The target is a Peptidase M23 domain-containing protein from Planctomycetota, possibly just one domain of it. Its site is made largely of loops, with some strand and helix, and mixes aromatic side chains and histidines with charges of both signs.

Target sequence: MKPEENTIPESTFKPFFTKHNNFHTYGFKEWVFYPGMLFQNMETWWTDNGLRPTPHEGVDLCFYRDNAGKVRRIDNGTKIPVMYTGNIVHTHDDFLGKSIYIKHNINDKIGNALHTIYGHTTPRNRHDTEKRVREGDIIAEVAAVPENSKVLPHIHITMAWIHKSLPCKKLNWDTIWTSQSVTICNPLEYIDSKLEVS

Starting binder, a 75-residue minibinder: MKKLSDEELIDIMFKMNGLDIKDYEDFELYLADIDEDGDRSYQLIMKKKEDNEKVGLSLVRYSDGELLSYIDYPR

All structures and outcomes here come from computation, with no affinity measured. Each candidate changes the incumbent, the best binder so far, and is compared with it.

## Candidate 1

Problem: Binder S58, on strand 3, has no steady target contact. What does S58R do?

Solution: Predicted affinity rises, and S58R is carried forward. R58 packs on target D93, plausibly because a long, positive side chain can reach this acidic patch. Binder E53 also shifts from target K150 to W46.

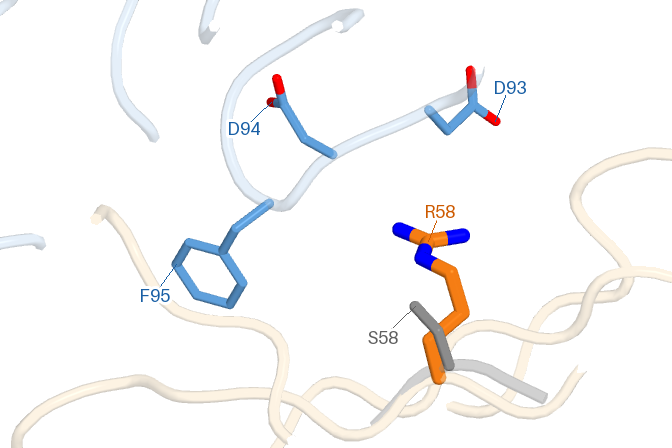
S58R near target D93, D94 and F95, with the old side chain gray, the new one orange and target residues blue. These views use one predicted model apiece and draw its polar contacts as dashes; only those that persist from model to model count as bonds in the text.

## Candidate 2

Problem: Binder D35, on strand 1, only grazes target K169 in the incumbent. How does D35Q fare?

Solution: Computed binding is about level, so the incumbent stays. Q35 merely brushes target T91, suggesting that this charge contributes little.

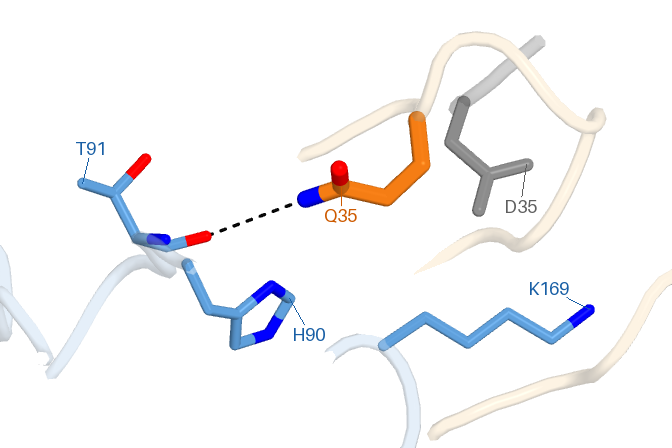
D35Q with target H90, T91 and K169.

## Candidate 3

Problem: Binder D37, in a loop, forms a salt bridge with target K169, while Y70, on strand 4, packs on target N172, W173 and D174. What follows from D37K/Y70K?

Solution: The candidate ranks far lower and has no reliable pose. Lysine at 37 might repel target K169, and lysine at 70 might pack poorly, but their effects cannot be separated.

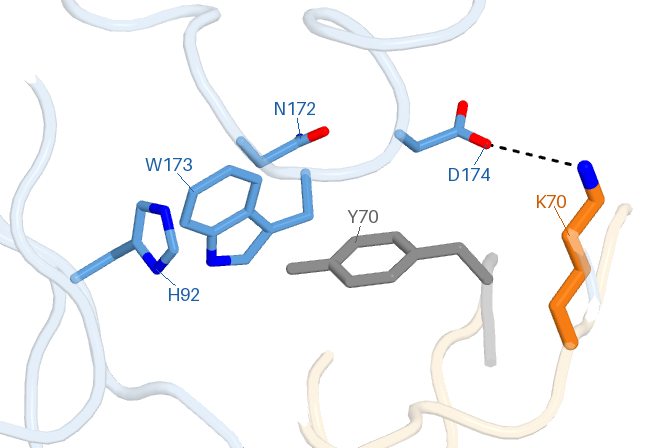
Y70K with target H92, N172, W173 and D174.

## Candidate 4

Problem: Binder G56, on strand 3, hardly reaches target F95. What happens with G56Y?

Solution: Predicted affinity falls sharply. Y56 packs on F95, but binder D72 and Y73 lose hydrogen bonds to the target's F95 backbone and R52. The bulky ring probably displaces the binder.

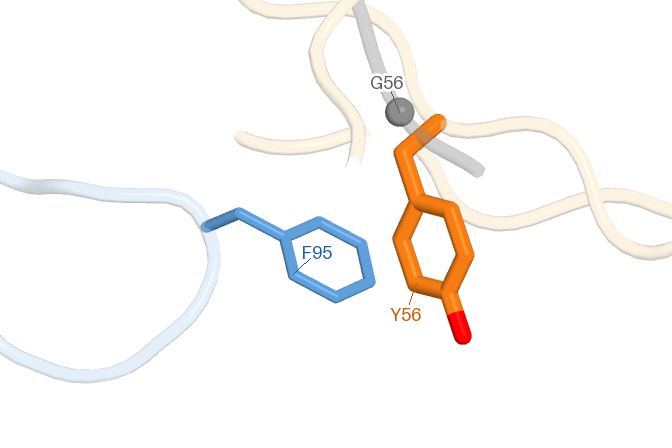
G56Y beside target F95.

## Candidate 5

Problem: Binder Y62 packs on target K170. P74, in the terminal loop, lies against target W46, F95, L96 and V151, its backbone hydrogen-bonding to H120 and H154. How does Y62I/P74E rank?

Solution: It ranks much lower, with no trustworthy pose. A charge among those nonpolar residues may be costly, though Y62I could contribute too.

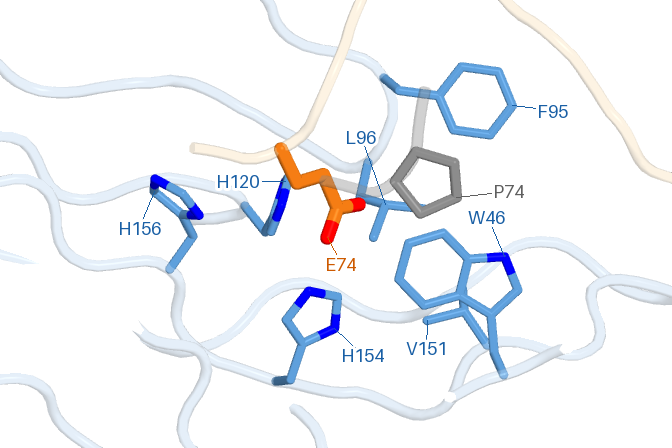
P74E, laid onto the incumbent's pose, with target W46, F95, L96, H120 and V151.

## Candidate 6

Problem: Binder L68, on strand 4, packs on target D174. What does L68S do?

Solution: The change is predicted to strengthen binding and joins the incumbent. S68 hydrogen-bonds to target N172 and D174, so a small hydroxyl seems to suit this polar spot better than a hydrocarbon. Binder E53 returns to target K150, and R58 bonds to the target's D94 backbone.

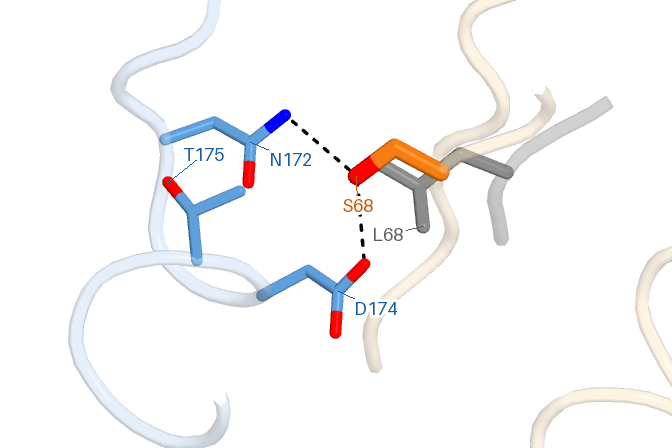
L68S with target N172, D174 and T175.

## Candidate 7

Problem: Binder Y73, in the terminal loop, packs on target W46, R52 and P53 and hydrogen-bonds to R52. How does Y73L compare?

Solution: Computed binding goes down. L73 still touches W46 and P53 but loses R52, suggesting that tyrosine offers useful reach and polarity.

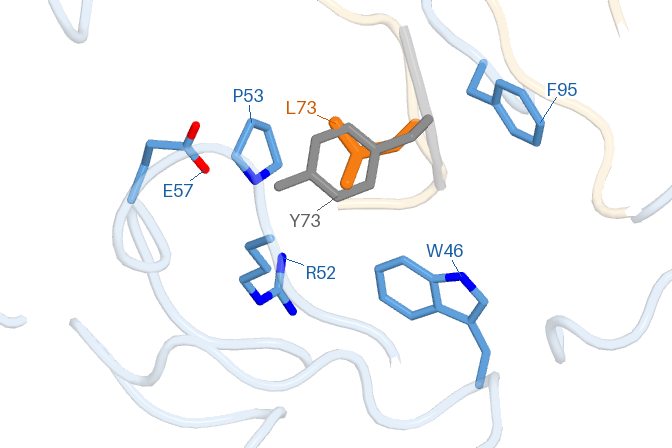
Y73L with target W46, R52 and P53.

## Candidate 8

Problem: Binder A32, on strand 1, makes no lasting target contact. What comes of A32V?

Solution: Predicted affinity is essentially unchanged, and the incumbent stands. V32 also lies away from the target, which likely explains this.

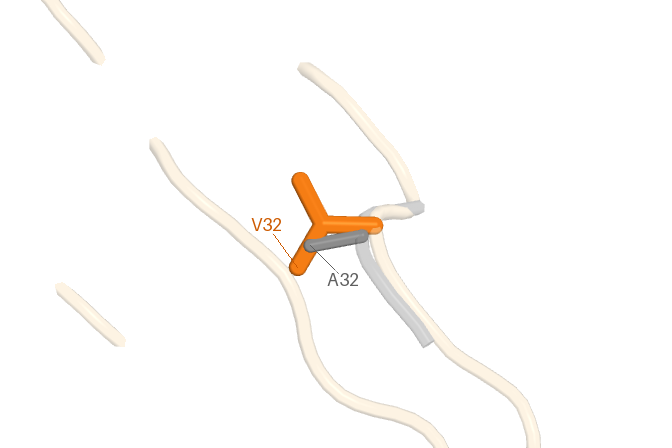
A32V, with no target residue close enough to draw.

## Candidate 9

Problem: Binder D39, on strand 2, pairs with target K169, and P74 packs on target W46, F95 and V151. What is the effect of D39Y/P74S?

Solution: Predicted affinity decreases. Y39 finds no steady partner, while S74 keeps the backbone hydrogen bonds but loses F95. Either loss could be responsible.

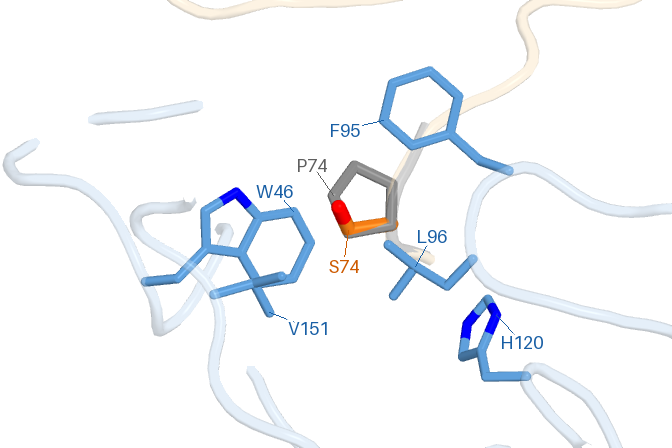
P74S with target W46, F95, L96, H120 and V151.

## Candidate 10

Problem: The binder's terminal R75 forms a salt bridge with target E57, packs on H156 and W173, and bonds through its backbone to R52 and H56. What does R75Y do?

Solution: It is predicted to weaken binding greatly. Y75 makes only a backbone hydrogen bond to target H120. A rigid, neutral ring apparently cannot replace arginine's charge and fit.

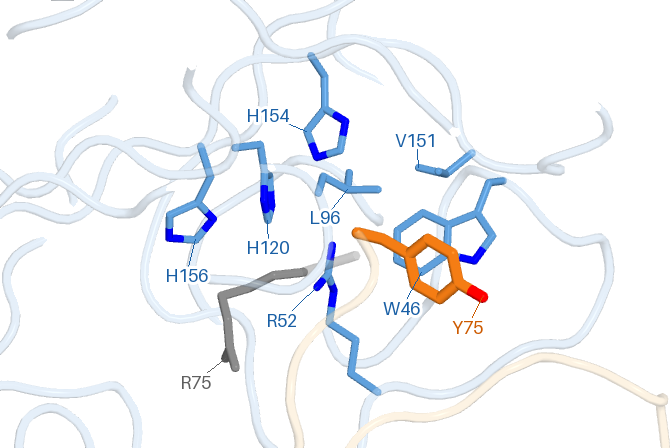
R75Y with target W46, R52, H120 and H156.

## Candidate 11

Problem: Binder P74 sits against target W46, F95 and V151, with backbone bonds to H120 and H154. How does P74L fare?

Solution: Computed binding goes down steeply. L74 adds target L96 but loses the H154 bond, and binder R75 stops packing on target E57. Proline's compact ring probably sets the tail's shape.

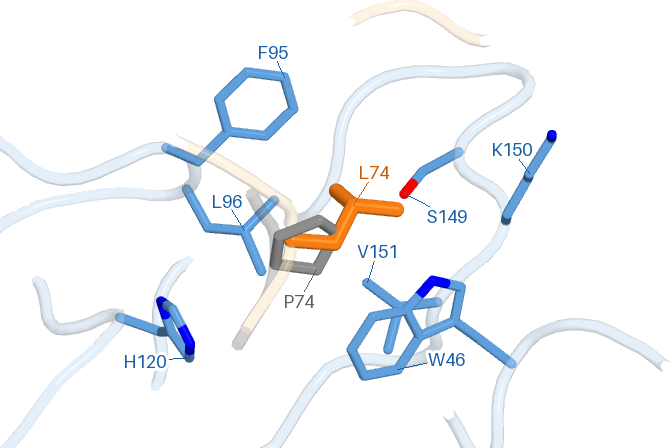
P74L with target W46, F95, L96, H120 and V151.

## Candidate 12

Problem: Binder K54, on strand 3, skims target F95, and Y70 packs on target N172, W173 and D174. What follows from K54E/Y70A?

Solution: The pair ranks about the same and is not kept. E54 still only skims F95, and A70 retains W173 and D174. The tyrosine ring seems dispensable, unless the changes offset each other.

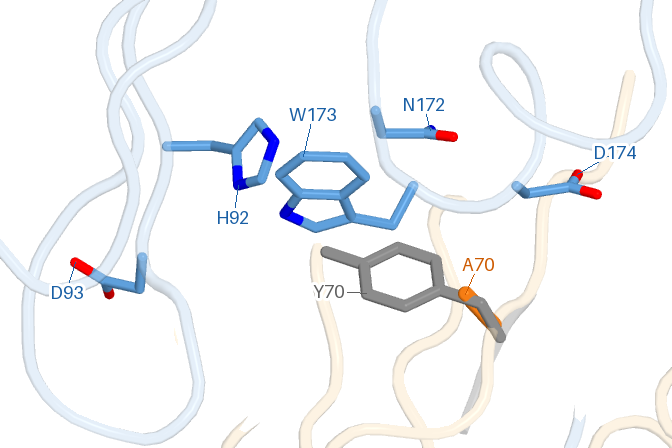
Y70A with target N172, W173 and D174.

## Candidate 13

Problem: Binder D72, on strand 4, packs on target F95 and hydrogen-bonds to its backbone, while Y73 engages target W46, R52 and P53. What does D72W/Y73W do?

Solution: Predicted affinity falls a long way. The tryptophans touch more target residues, but both side-chain positions lose their hydrogen bonds, and binder R58 leaves target D93 and D94. Crowding is plausible, though neither change is isolated.

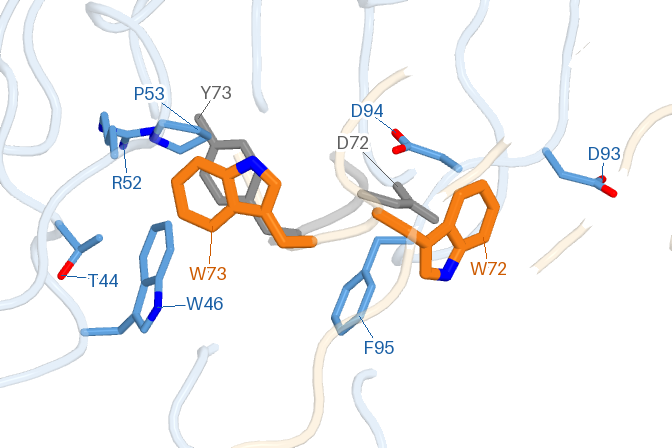
D72W/Y73W with target W46, R52, P53, D93, D94 and F95.

## Candidate 14

Problem: Binder S68 hydrogen-bonds to target N172 and D174. How does S68E rank?

Solution: It ranks far lower. E68 keeps a bond to N172 but brings its negative charge close to D174, making repulsion the likely cause.

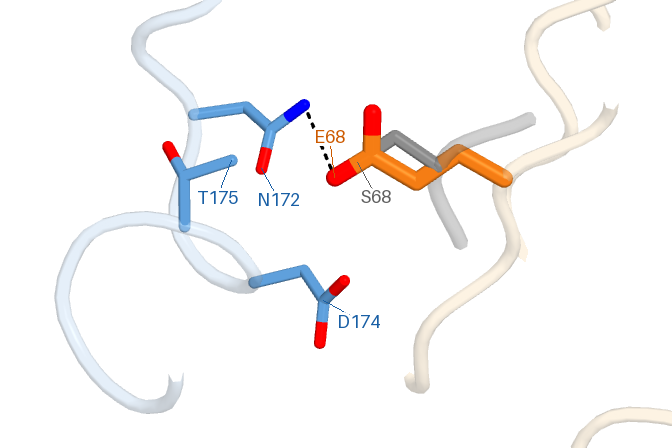
S68E with target N172, D174 and T175.

## Candidate 15

Problem: Binder K54 is in only faint contact with target F95. What happens with K54R?

Solution: Computed binding holds steady, and the incumbent remains. R54 packs on F95, but that contact brings no evident gain.

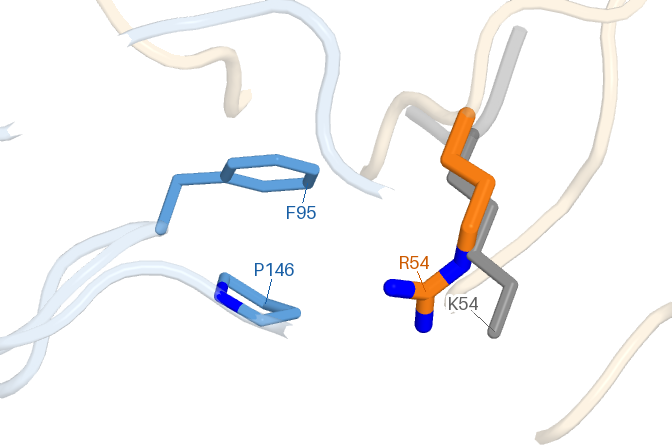
K54R with target F95 and P146.

## Candidate 16

Problem: Binder R75 pairs with target E57 and rests on H156 and W173. What does R75L do?

Solution: Predicted affinity decreases. L75 packs on target H120, H156 and W173 but loses the salt bridge and the backbone bond to H56. Packing seems to replace only part of arginine's role.

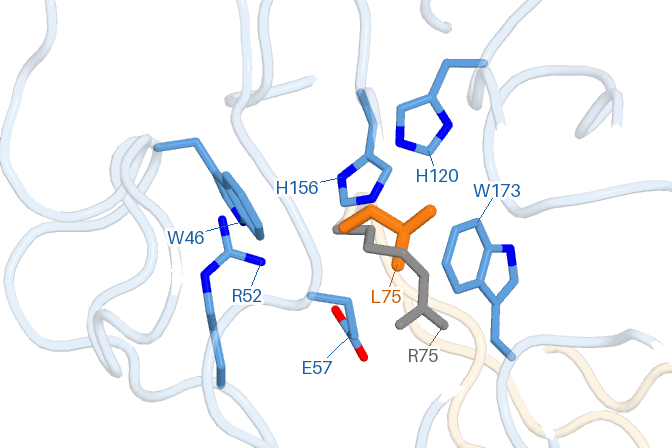
R75L with target R52, E57, H120, H156 and W173.

## Candidate 17

Problem: On strand 3, binder E53 forms a salt bridge with target K150, and K54 grazes target F95. How does E53D/K54I compare?

Solution: Computed binding goes up, and both changes enter the incumbent. D53 keeps the salt bridge, and I54 packs on F95. Nonpolar packing or a shorter acid may help, but neither can take sole credit.

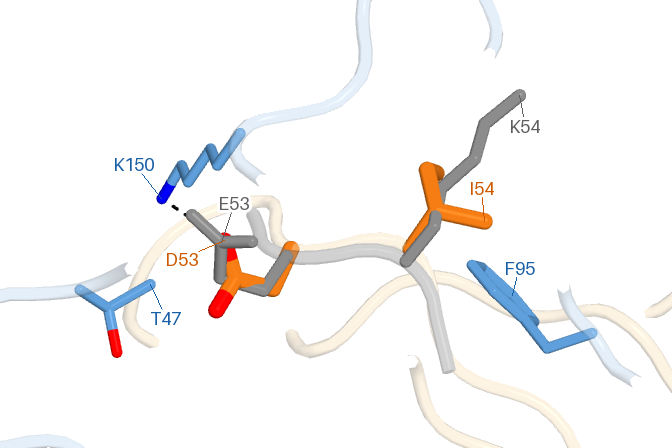
E53D/K54I with target T47, F95 and K150.

## Candidate 18

Problem: Binder R58 packs on target D93 and D94 and bonds to the D94 backbone, while R75 pairs with target E57. What comes of R58Y/R75H?

Solution: The pair is predicted to weaken binding severely. Y58 scarcely reaches D93, and H75 makes a hydrogen bond to E57 in place of the salt bridge. Losing positive charge at either acidic spot could explain this.

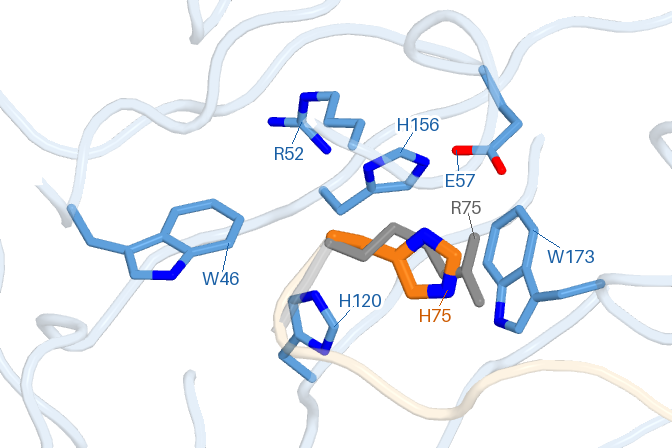
R75H with target R52, E57, H120, H156 and W173.

## What the predictions favor

The best design is candidate 17, carrying E53D/K54I/S58R/L68S. It ranks far higher than the start, with a confidently predicted interface.

Final sequence: MKKLSDEELIDIMFKMNGLDIKDYEDFELYLADIDEDGDRSYQLIMKKKEDNDIVGLRLVRYSDGELSSYIDYPR

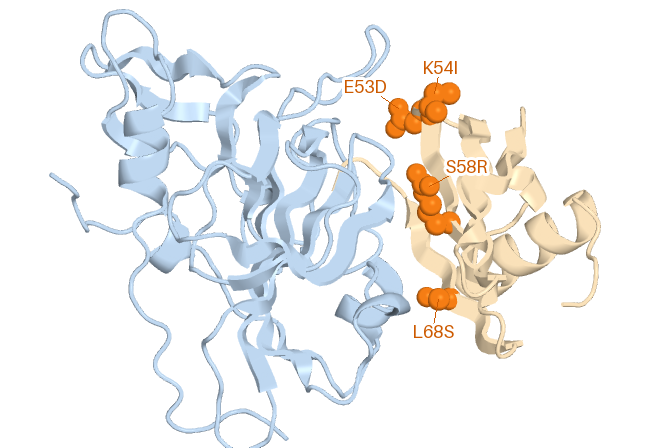
The final complex, with the target pale blue, the binder pale orange and side chains that differ from the start as orange spheres.

The predictions favor keeping the binder's tail: tyrosine at 73 against target W46, R52 and P53, proline at 74 among W46, F95 and V151, and arginine at 75 reaching E57.

On the binder's strands, they favor arginine at 58 beside target D93 and D94, and a small hydroxyl at 68 for N172 and D174. Aspartate at 53 facing target K150 and isoleucine at 54 on F95 are supported as a pair. The best design also keeps D72 bonded to the target's F95 backbone and acidic residues facing K169 and K170, although not all of these are tested individually. Binder positions 32, 35 and perhaps 70 look tolerant.

The predictions argue against a bulky ring at 56, an acid at 68, replacing the tail residues, and extra packing that costs hydrogen bonds or salt bridges.